# Fitting a helical minibinder to a DUF6457 protein

The surface we are looking at belongs to a DUF6457 domain-containing protein from Micromonosporaceae. The patch covered by the binder was mostly helical and largely nonpolar, with a loop along one side and a few charged side chains among the greasy ones.

Here is the target: MTTTLDDWTTAVCAELGLDAAQVPVPALLDLTRSVAHQVLRPGAPIAAYLLGIAVGRGAEPAEAANRLRDLVANWPVQLGSEGPGDTRA

And here is the starting design, a 65-residue minibinder: SNDDDDKEVLKTAKALVKLGIKDIKQVIKEGKEKGISPKEVERKIKIIKYAILIIIIVTAYLLNN

Backbone model:
């Protein structure tokens, strides 16, 4: 349930000394689903980290998230774990 | 397989959190050495802490969904 994730977020914020109210959880989860489905599941924590850094450096959170969503929307679909179109071994 | 993906998500998240912690240590060290104001040091640290928090939230979500 999303309530359980809220408890998780609150606990982590307390550990890190952060304000949970400043975290746009619904927007992050939407971006996460988009990246996981259109790029790769491990790409989601990477996108999250980079978004956090960008916002901390002064990027507007909504603008940065929108730019990432545009990138994800235009990213070639990986078709699950069998997306052989990416052959960069 | 979802199990292999979950392991890669967790592995990636752990690496990023570790990188963030290392970066926090560097910010503290450089702040002391270069005399950067405590307020600026705190701000840089807070940025990295939010990045770590977002990684943890996203990872928990993916592992449960």
């Amino acid at each position: 349930m999303t309530t359980t994730l809220d408890d998780w977020t609150t606990a982590v914020c307390a550990e890190l000394g952060l304000d949970a109210a400043q975290v746009p959880v619904p927007a992050l989860l939407d971006l996460t689903r988009s990246v996981a489905h259109q790029v790769l599941r491990p790409g989601a924590p990477i996108a999250a980290y980079l978004l956090g850094i960008a916002v901390g450096r002064g990027a507007e959170p909504a603008e940065a998230a929108n730019r990432l969503r545009d990138l994800v929307a235009n990213w070639p679909v990986q078709l699950g774990s069998e997306g052989p179109g990416d052959t960069r071994a | 397989s979802n199990d292999d993906d979950d392991k890669e998500v967790l592995k990636t998240a752990k690496a990023l959190v570790k990188l963030g912690i290392k970066d926090i240590k560097q910010v503290i060290k450089e702040g002391k050495e270069k005399g950067i104001s405590p307020k600026e040091v705190e701000r840089k640290i807070k940025i990295i802490k939010y990045a770590i928090l977002i990684i943890i939230i996203v990872t928990a979500y993916l592992l449960n969904n």

The binder met this surface with two helices, the second supplying most of the contacts. Each step mutated the baseline, meaning the best design up to that point. None of this was measured: the structures were predictions, and each effect on binding was judged from how a model rated the interface.

## The loop and the proline edge

The first step changed tyrosine 50 to valine, in the binder's second helix, and the design ranked about the same. Tyrosine had rested on the target's Leu18 and hydrogen-bonded to its Gln22. Valine kept Leu18, lost the bond and met the target's Gly52, Val55 and Gly56, so new packing may have offset the loss. The baseline stayed.

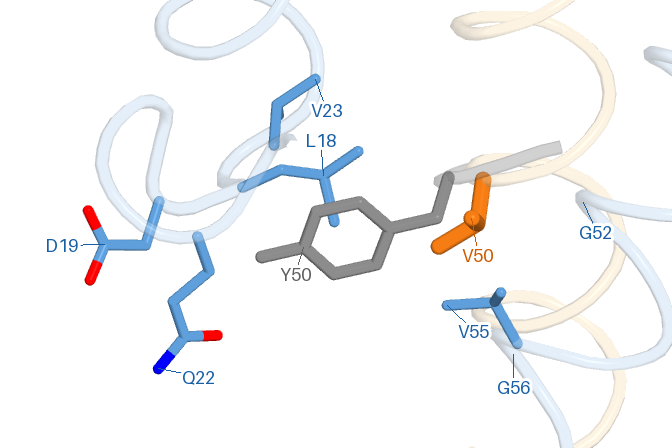
Tyrosine 50 to valine near the target's Leu18, Gln22 and Val55, with the old side chain gray, the new one orange and target residues blue. Only one of the repeated predictions is pictured each time, with dashes for its possible hydrogen bonds; a bond that most other predictions lack is treated as absent in the text.

Next door, lysine 49 to phenylalanine ranked worse and was dropped. Lysine had lain against the target's Leu18 and hydrogen-bonded to the backbone of its Leu16. A phenyl ring cannot make that bond, though the new pose was too uncertain to show what happened.

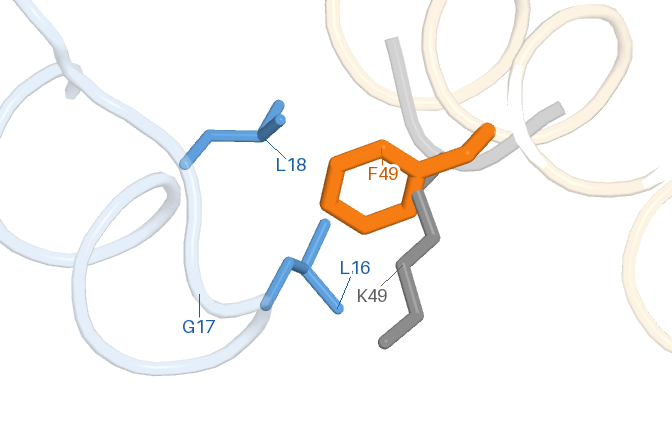
Lysine 49 to phenylalanine beside the target's Leu16, Gly17 and Leu18.

On the first helix, glutamate 8 to leucine made no real difference and was not kept. Both side chains leaned on the target's Pro42, which apparently had little preference between a charged neighbour and a greasy one.

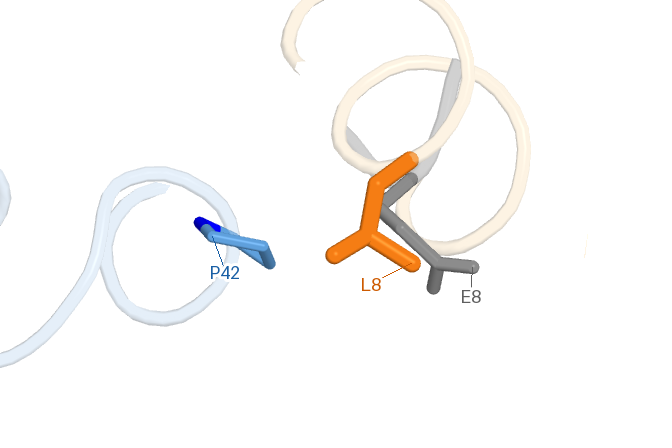
Glutamate 8 to leucine beside the target's Pro42.

Asparagine 2 to glycine, together with glutamate 8 to serine, also ranked level, leaving the baseline alone. Binder position 2 had no consistent partner before or after, and even the small serine still reached the target's Pro42.

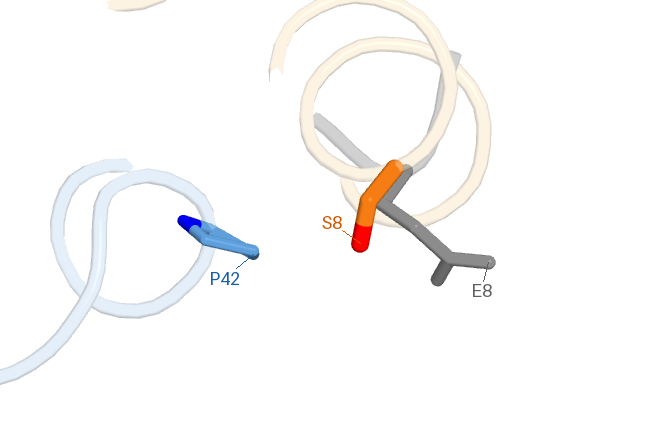
Glutamate 8 to serine, with the target's Pro42.

Then came valine 9 to serine and lysine 49 to glutamine, one on each helix. The pair ranked worse and was set aside. Valine had sat against the target's Arg41, Pro42 and Pro45, while lysine had bonded to the target's backbone at Leu16. Either loss could have mattered, but there was no reliable pose to inspect.

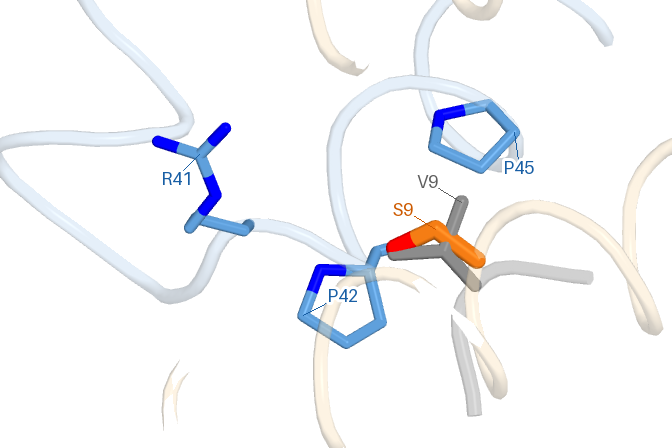
Valine 9 to serine near the target's Arg41, Pro42 and Pro45.

## The middle of the second helix

With isoleucine 54 to tyrosine, the design ranked far better and became the baseline. Isoleucine had touched the target's Leu28 and Ala48. Tyrosine kept both, extended to Val23, Pro24, Leu51, Gly52 and Val55, and hydrogen-bonded to the backbone of Gln22. The binder's Tyr50 lost its own bond to that glutamine. The likely reading was that the target had a nonpolar pocket here that isoleucine filled poorly.

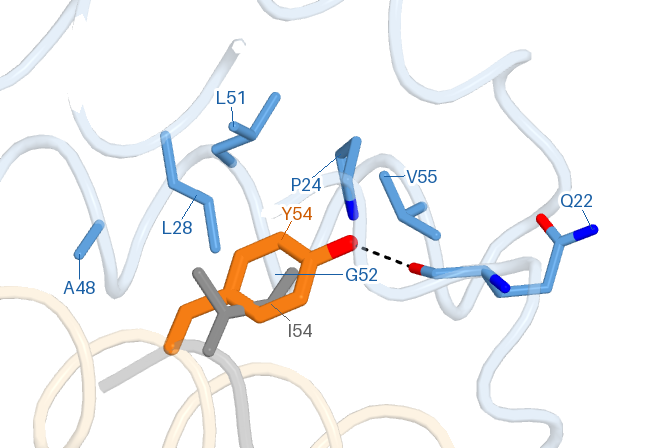
Isoleucine 54 to tyrosine among the target's Gln22, Pro24, Leu28, Ala48 and Leu51.

The next step combined leucine 53 to isoleucine with tyrosine 54 to isoleucine, and it ranked far worse. Binder position 53 moved from the target's Trp8 to its Val12, Cys13 and Leu18, while position 54 fell back to the target's Leu28 and Ala48. Undoing the previous gain probably explained much of the drop, although the neighbouring mutation may have contributed. Neither was kept.

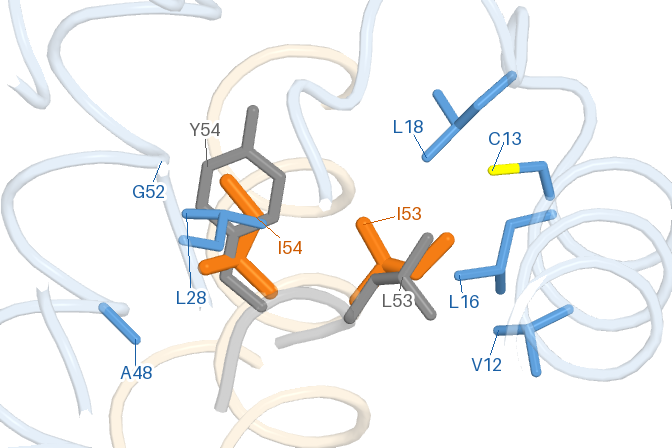
Tyrosine 54 to isoleucine and leucine 53 to isoleucine, with the target's Val12, Leu18, Leu28 and Ala48.

Isoleucine 56 to glutamine left the ranking about where it was, and the baseline stood. Isoleucine had rested on the target's Trp8, which glutamine only grazed, so that contact seemed to count for little.

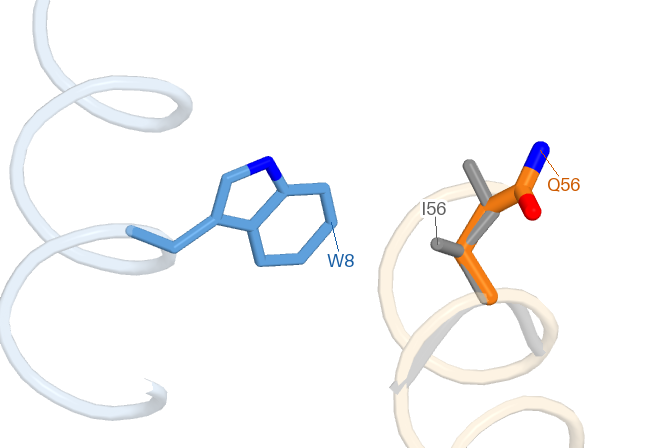
Isoleucine 56 to glutamine beside the target's Trp8.

Tyrosine 54 to valine ranked far worse and was discarded. Valine reached only the target's Leu28 and Ala48, giving up the rest of the pocket and the backbone hydrogen bond. Like isoleucine, valine branches right next to the main chain, and this single mutation suggested that such a shape suited the pocket badly.

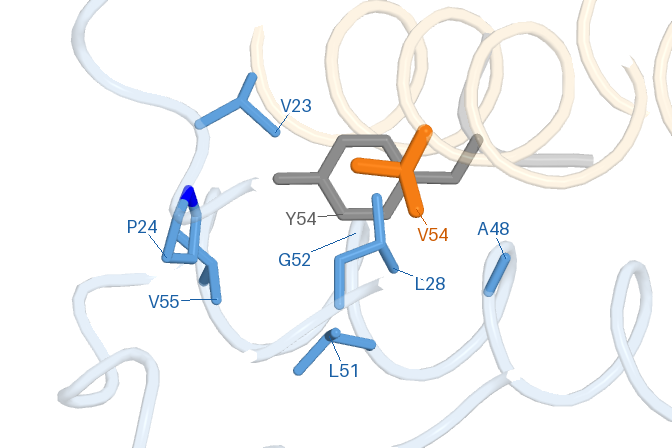
Tyrosine 54 to valine among the target's Val23, Leu28, Ala48 and Leu51.

Changing isoleucine 47 to threonine along with tyrosine 54 to leucine gave a design that ranked better, and both mutations entered the baseline. Threonine kept the target's Ile53 and Gly56 but let go of Arg57. Leucine settled against the target's Ala48 and Leu51, while the binder's Tyr50 took over the bond to the backbone of the target's Gln22 and released that of Asp19.

So position 54 did not require a ring. Leucine branches farther out than isoleucine and is comfortable in a helix, which may have let it fit with fewer contacts. Still, neither mutation was tried alone, so we cannot divide the credit.

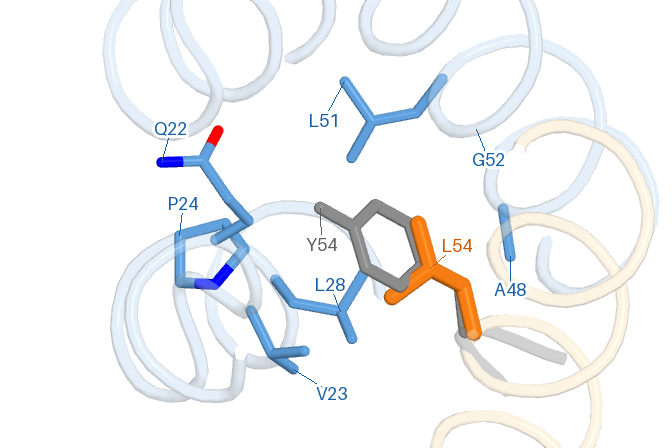
Tyrosine 54 to leucine among the target's Gln22, Leu28, Ala48 and Leu51.

## Around the pocket and along the first helix

On this baseline, tyrosine 50 to glutamine ranked far worse and was dropped. Besides its backbone bond, the ring had covered the target's Gln22, Val23, Gly52 and Val55, whereas glutamine merely brushed the surface. Recall that valine had been tolerated here. Perhaps the site mainly needed nonpolar packing, or perhaps tyrosine mattered more once its neighbours had changed.

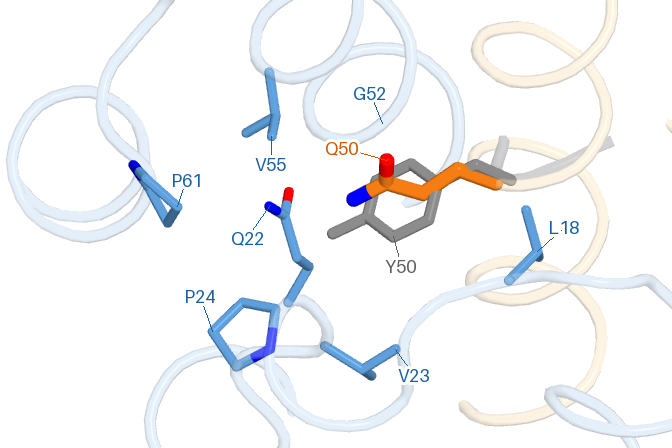
Tyrosine 50 to glutamine near the target's Leu18, Gln22, Val23 and Val55.

Back on the first helix, aspartate 6 to alanine ranked about the same and was not adopted. It removed a salt bridge to the target's Arg41 and put no lasting contact in its place. Charge pairs at an interface's edge often contribute little because water competes for them, which may have been the case here.

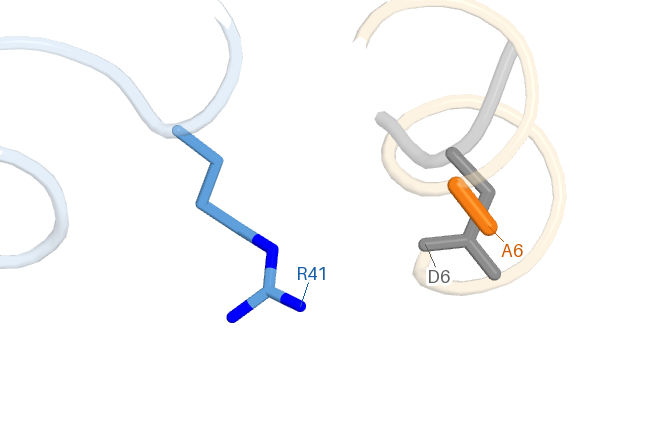
Aspartate 6 to alanine beside the target's Arg41.

Pairing tyrosine 50 to histidine with leucine 53 to valine produced a far worse ranking, so the baseline held. Histidine touched the target's Leu18 and Gly52 but lost Gln22, Val23 and Val55. Valine kept the target's Leu18 and lost Val12. Both side chains had shrunk and histidine was more polar, so thinner nonpolar packing at either position was a plausible cause.

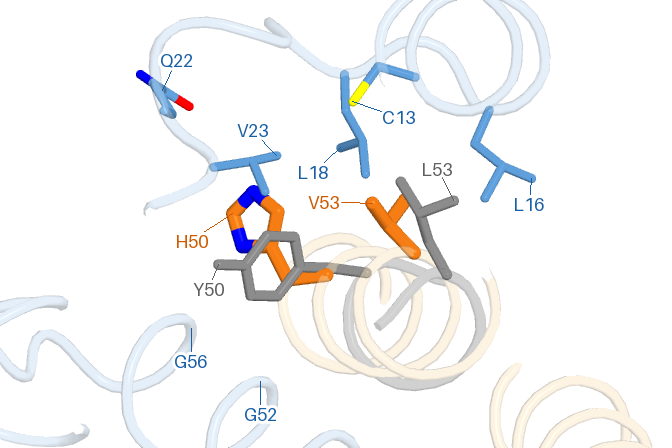
Tyrosine 50 to histidine and leucine 53 to valine, with the target's Leu18, Gln22, Val23 and Gly52.

Leucine 53 to tyrosine ranked worse and was also left behind. The ring stayed on the target's Leu18 but exchanged Val12 for Val23. It may have been too bulky to sit where leucine had.

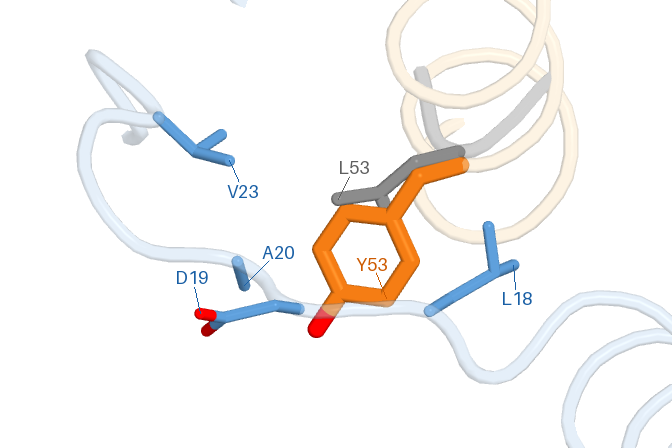
Leucine 53 to tyrosine near the target's Leu18, Asp19 and Val23, with the old binder laid onto the new pose.

After valine 9 to phenylalanine, the design ranked worse, and valine stayed. The side chain shifted from the target's Arg41 and Pro42 to its Ala44 and Pro45. Meanwhile the binder's Val58 lost that same alanine and its Glu8 lost the target's Pro42, as though the ring had crowded its neighbours.

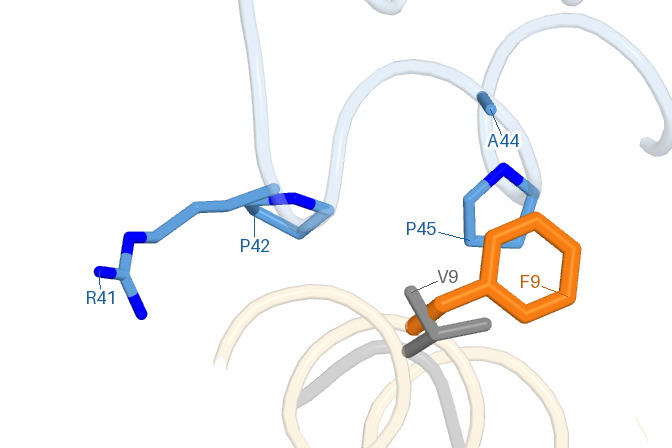
Valine 9 to phenylalanine among the target's Arg41, Pro42, Ala44 and Pro45.

Arginine 43 to leucine, earlier in the second helix, ranked level with the baseline and did not replace it. Arginine had only skimmed the target's Gly56, and leucine found no regular partner, so little changed at the interface.

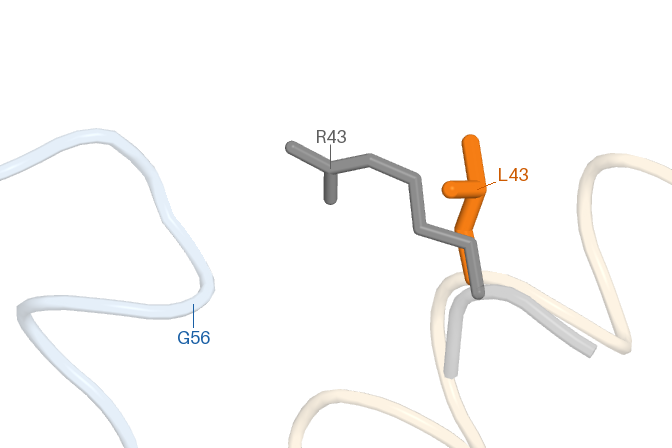
Arginine 43 to leucine near the target's Gly56.

## The helical faces around the target's Tyr49 and Leu28

Leucine 16 to alanine, combined with leucine 54 to glycine, ranked far worse and was discarded. On the first helix, alanine gave up the target's Pro45, Ile46 and Tyr49. On the second, glycine had no side chain to place against the target's Ala48 and Leu51, and hardly met the pocket. Glycine also tends to destabilize helices. Any of these effects could have contributed.

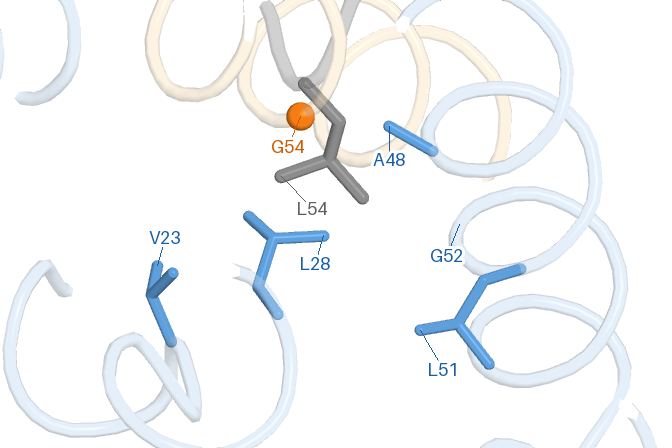
Leucine 54 to glycine among the target's Leu28, Ala48 and Leu51.

With isoleucine 57 to tyrosine, the design ranked worse, and the baseline remained. Tyrosine kept the target's Leu28 and added Val23 and Val25. Elsewhere, however, the binder's Leu16 came away from the target's Tyr49, and the binder's Tyr61 stopped packing against the target's Arg33. Making room for the ring seemed to have shifted the binder.

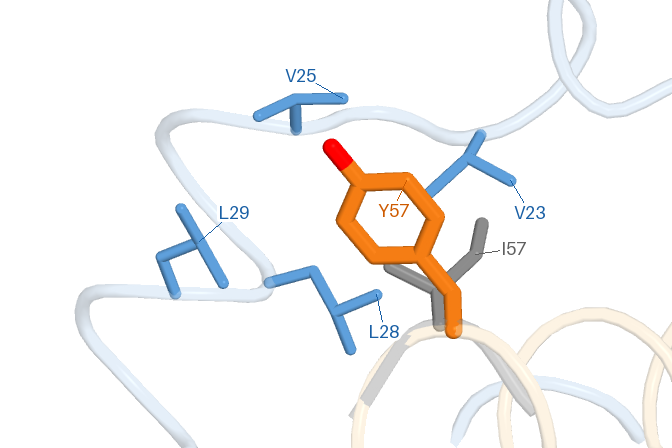
Isoleucine 57 to tyrosine near the target's Val23, Val25 and Leu28, with the old binder laid onto the new pose.

Isoleucine 55 to threonine ranked better and was carried forward. Isoleucine had pressed against the target's Tyr49, while threonine only lightly touched Pro45, Ala48 and Tyr49, so the local contacts did not explain the gain. Farther off, the binder's Lys49 regained its bond to the backbone of the target's Leu16, and the binder's Tyr50 moved its backbone bond from the target's Gln22 to Asp19. The smaller side chain may have let the helix settle differently.

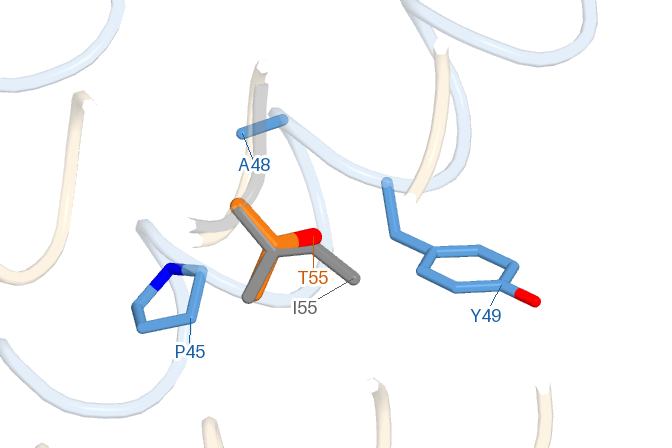
Isoleucine 55 to threonine beside the target's Pro45, Ala48 and Tyr49.

## The whole interface

That variant was the best of the series. It carried isoleucine 47 to threonine, isoleucine 54 to leucine and isoleucine 55 to threonine, ranked far better than the start, and had a confidently predicted interface.

Its sequence was: SNDDDDKEVLKTAKALVKLGIKDIKQVIKEGKEKGISPKEVERKIKTIKYAILLTIIVTAYLLNN

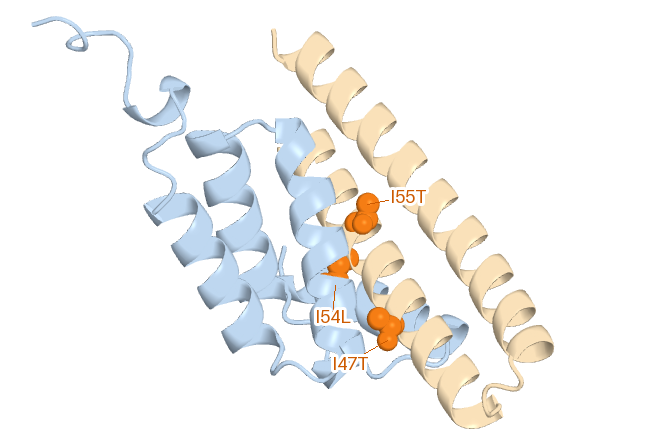
The whole final complex, with the target pale blue, the binder pale orange and the side chains that differ from the start as orange spheres.

So what did this target want from a binder? Above all, the predictions favored leucine or tyrosine at binder position 54, in the pocket around the target's Leu28, Ala48 and Leu51. Beside it they favored tyrosine at 50, combining nonpolar packing with a hydrogen bond to the target's backbone, although valine had served in the starting design.

Around that centre, they favored keeping the binder's Lys49 by the loop, and moderately sized aliphatic side chains at Val9, Leu53 and Ile57. Threonine was preferred to isoleucine at 55, while the evidence for Thr47 and Leu16 came only from paired mutations. The binder's Ala51, Val58, Tyr61 and Leu62 also lined the interface but were never varied. Positions 2, 6, 8, 43 and 56 tolerated the changes tried.

What the predictions argued against was a short or beta-branched side chain at 54, a polar replacement such as glutamine at 50, and the aromatic rings tried at 9, 49, 53 and 57. They favored a well-fitted nonpolar centre without added bulk around it.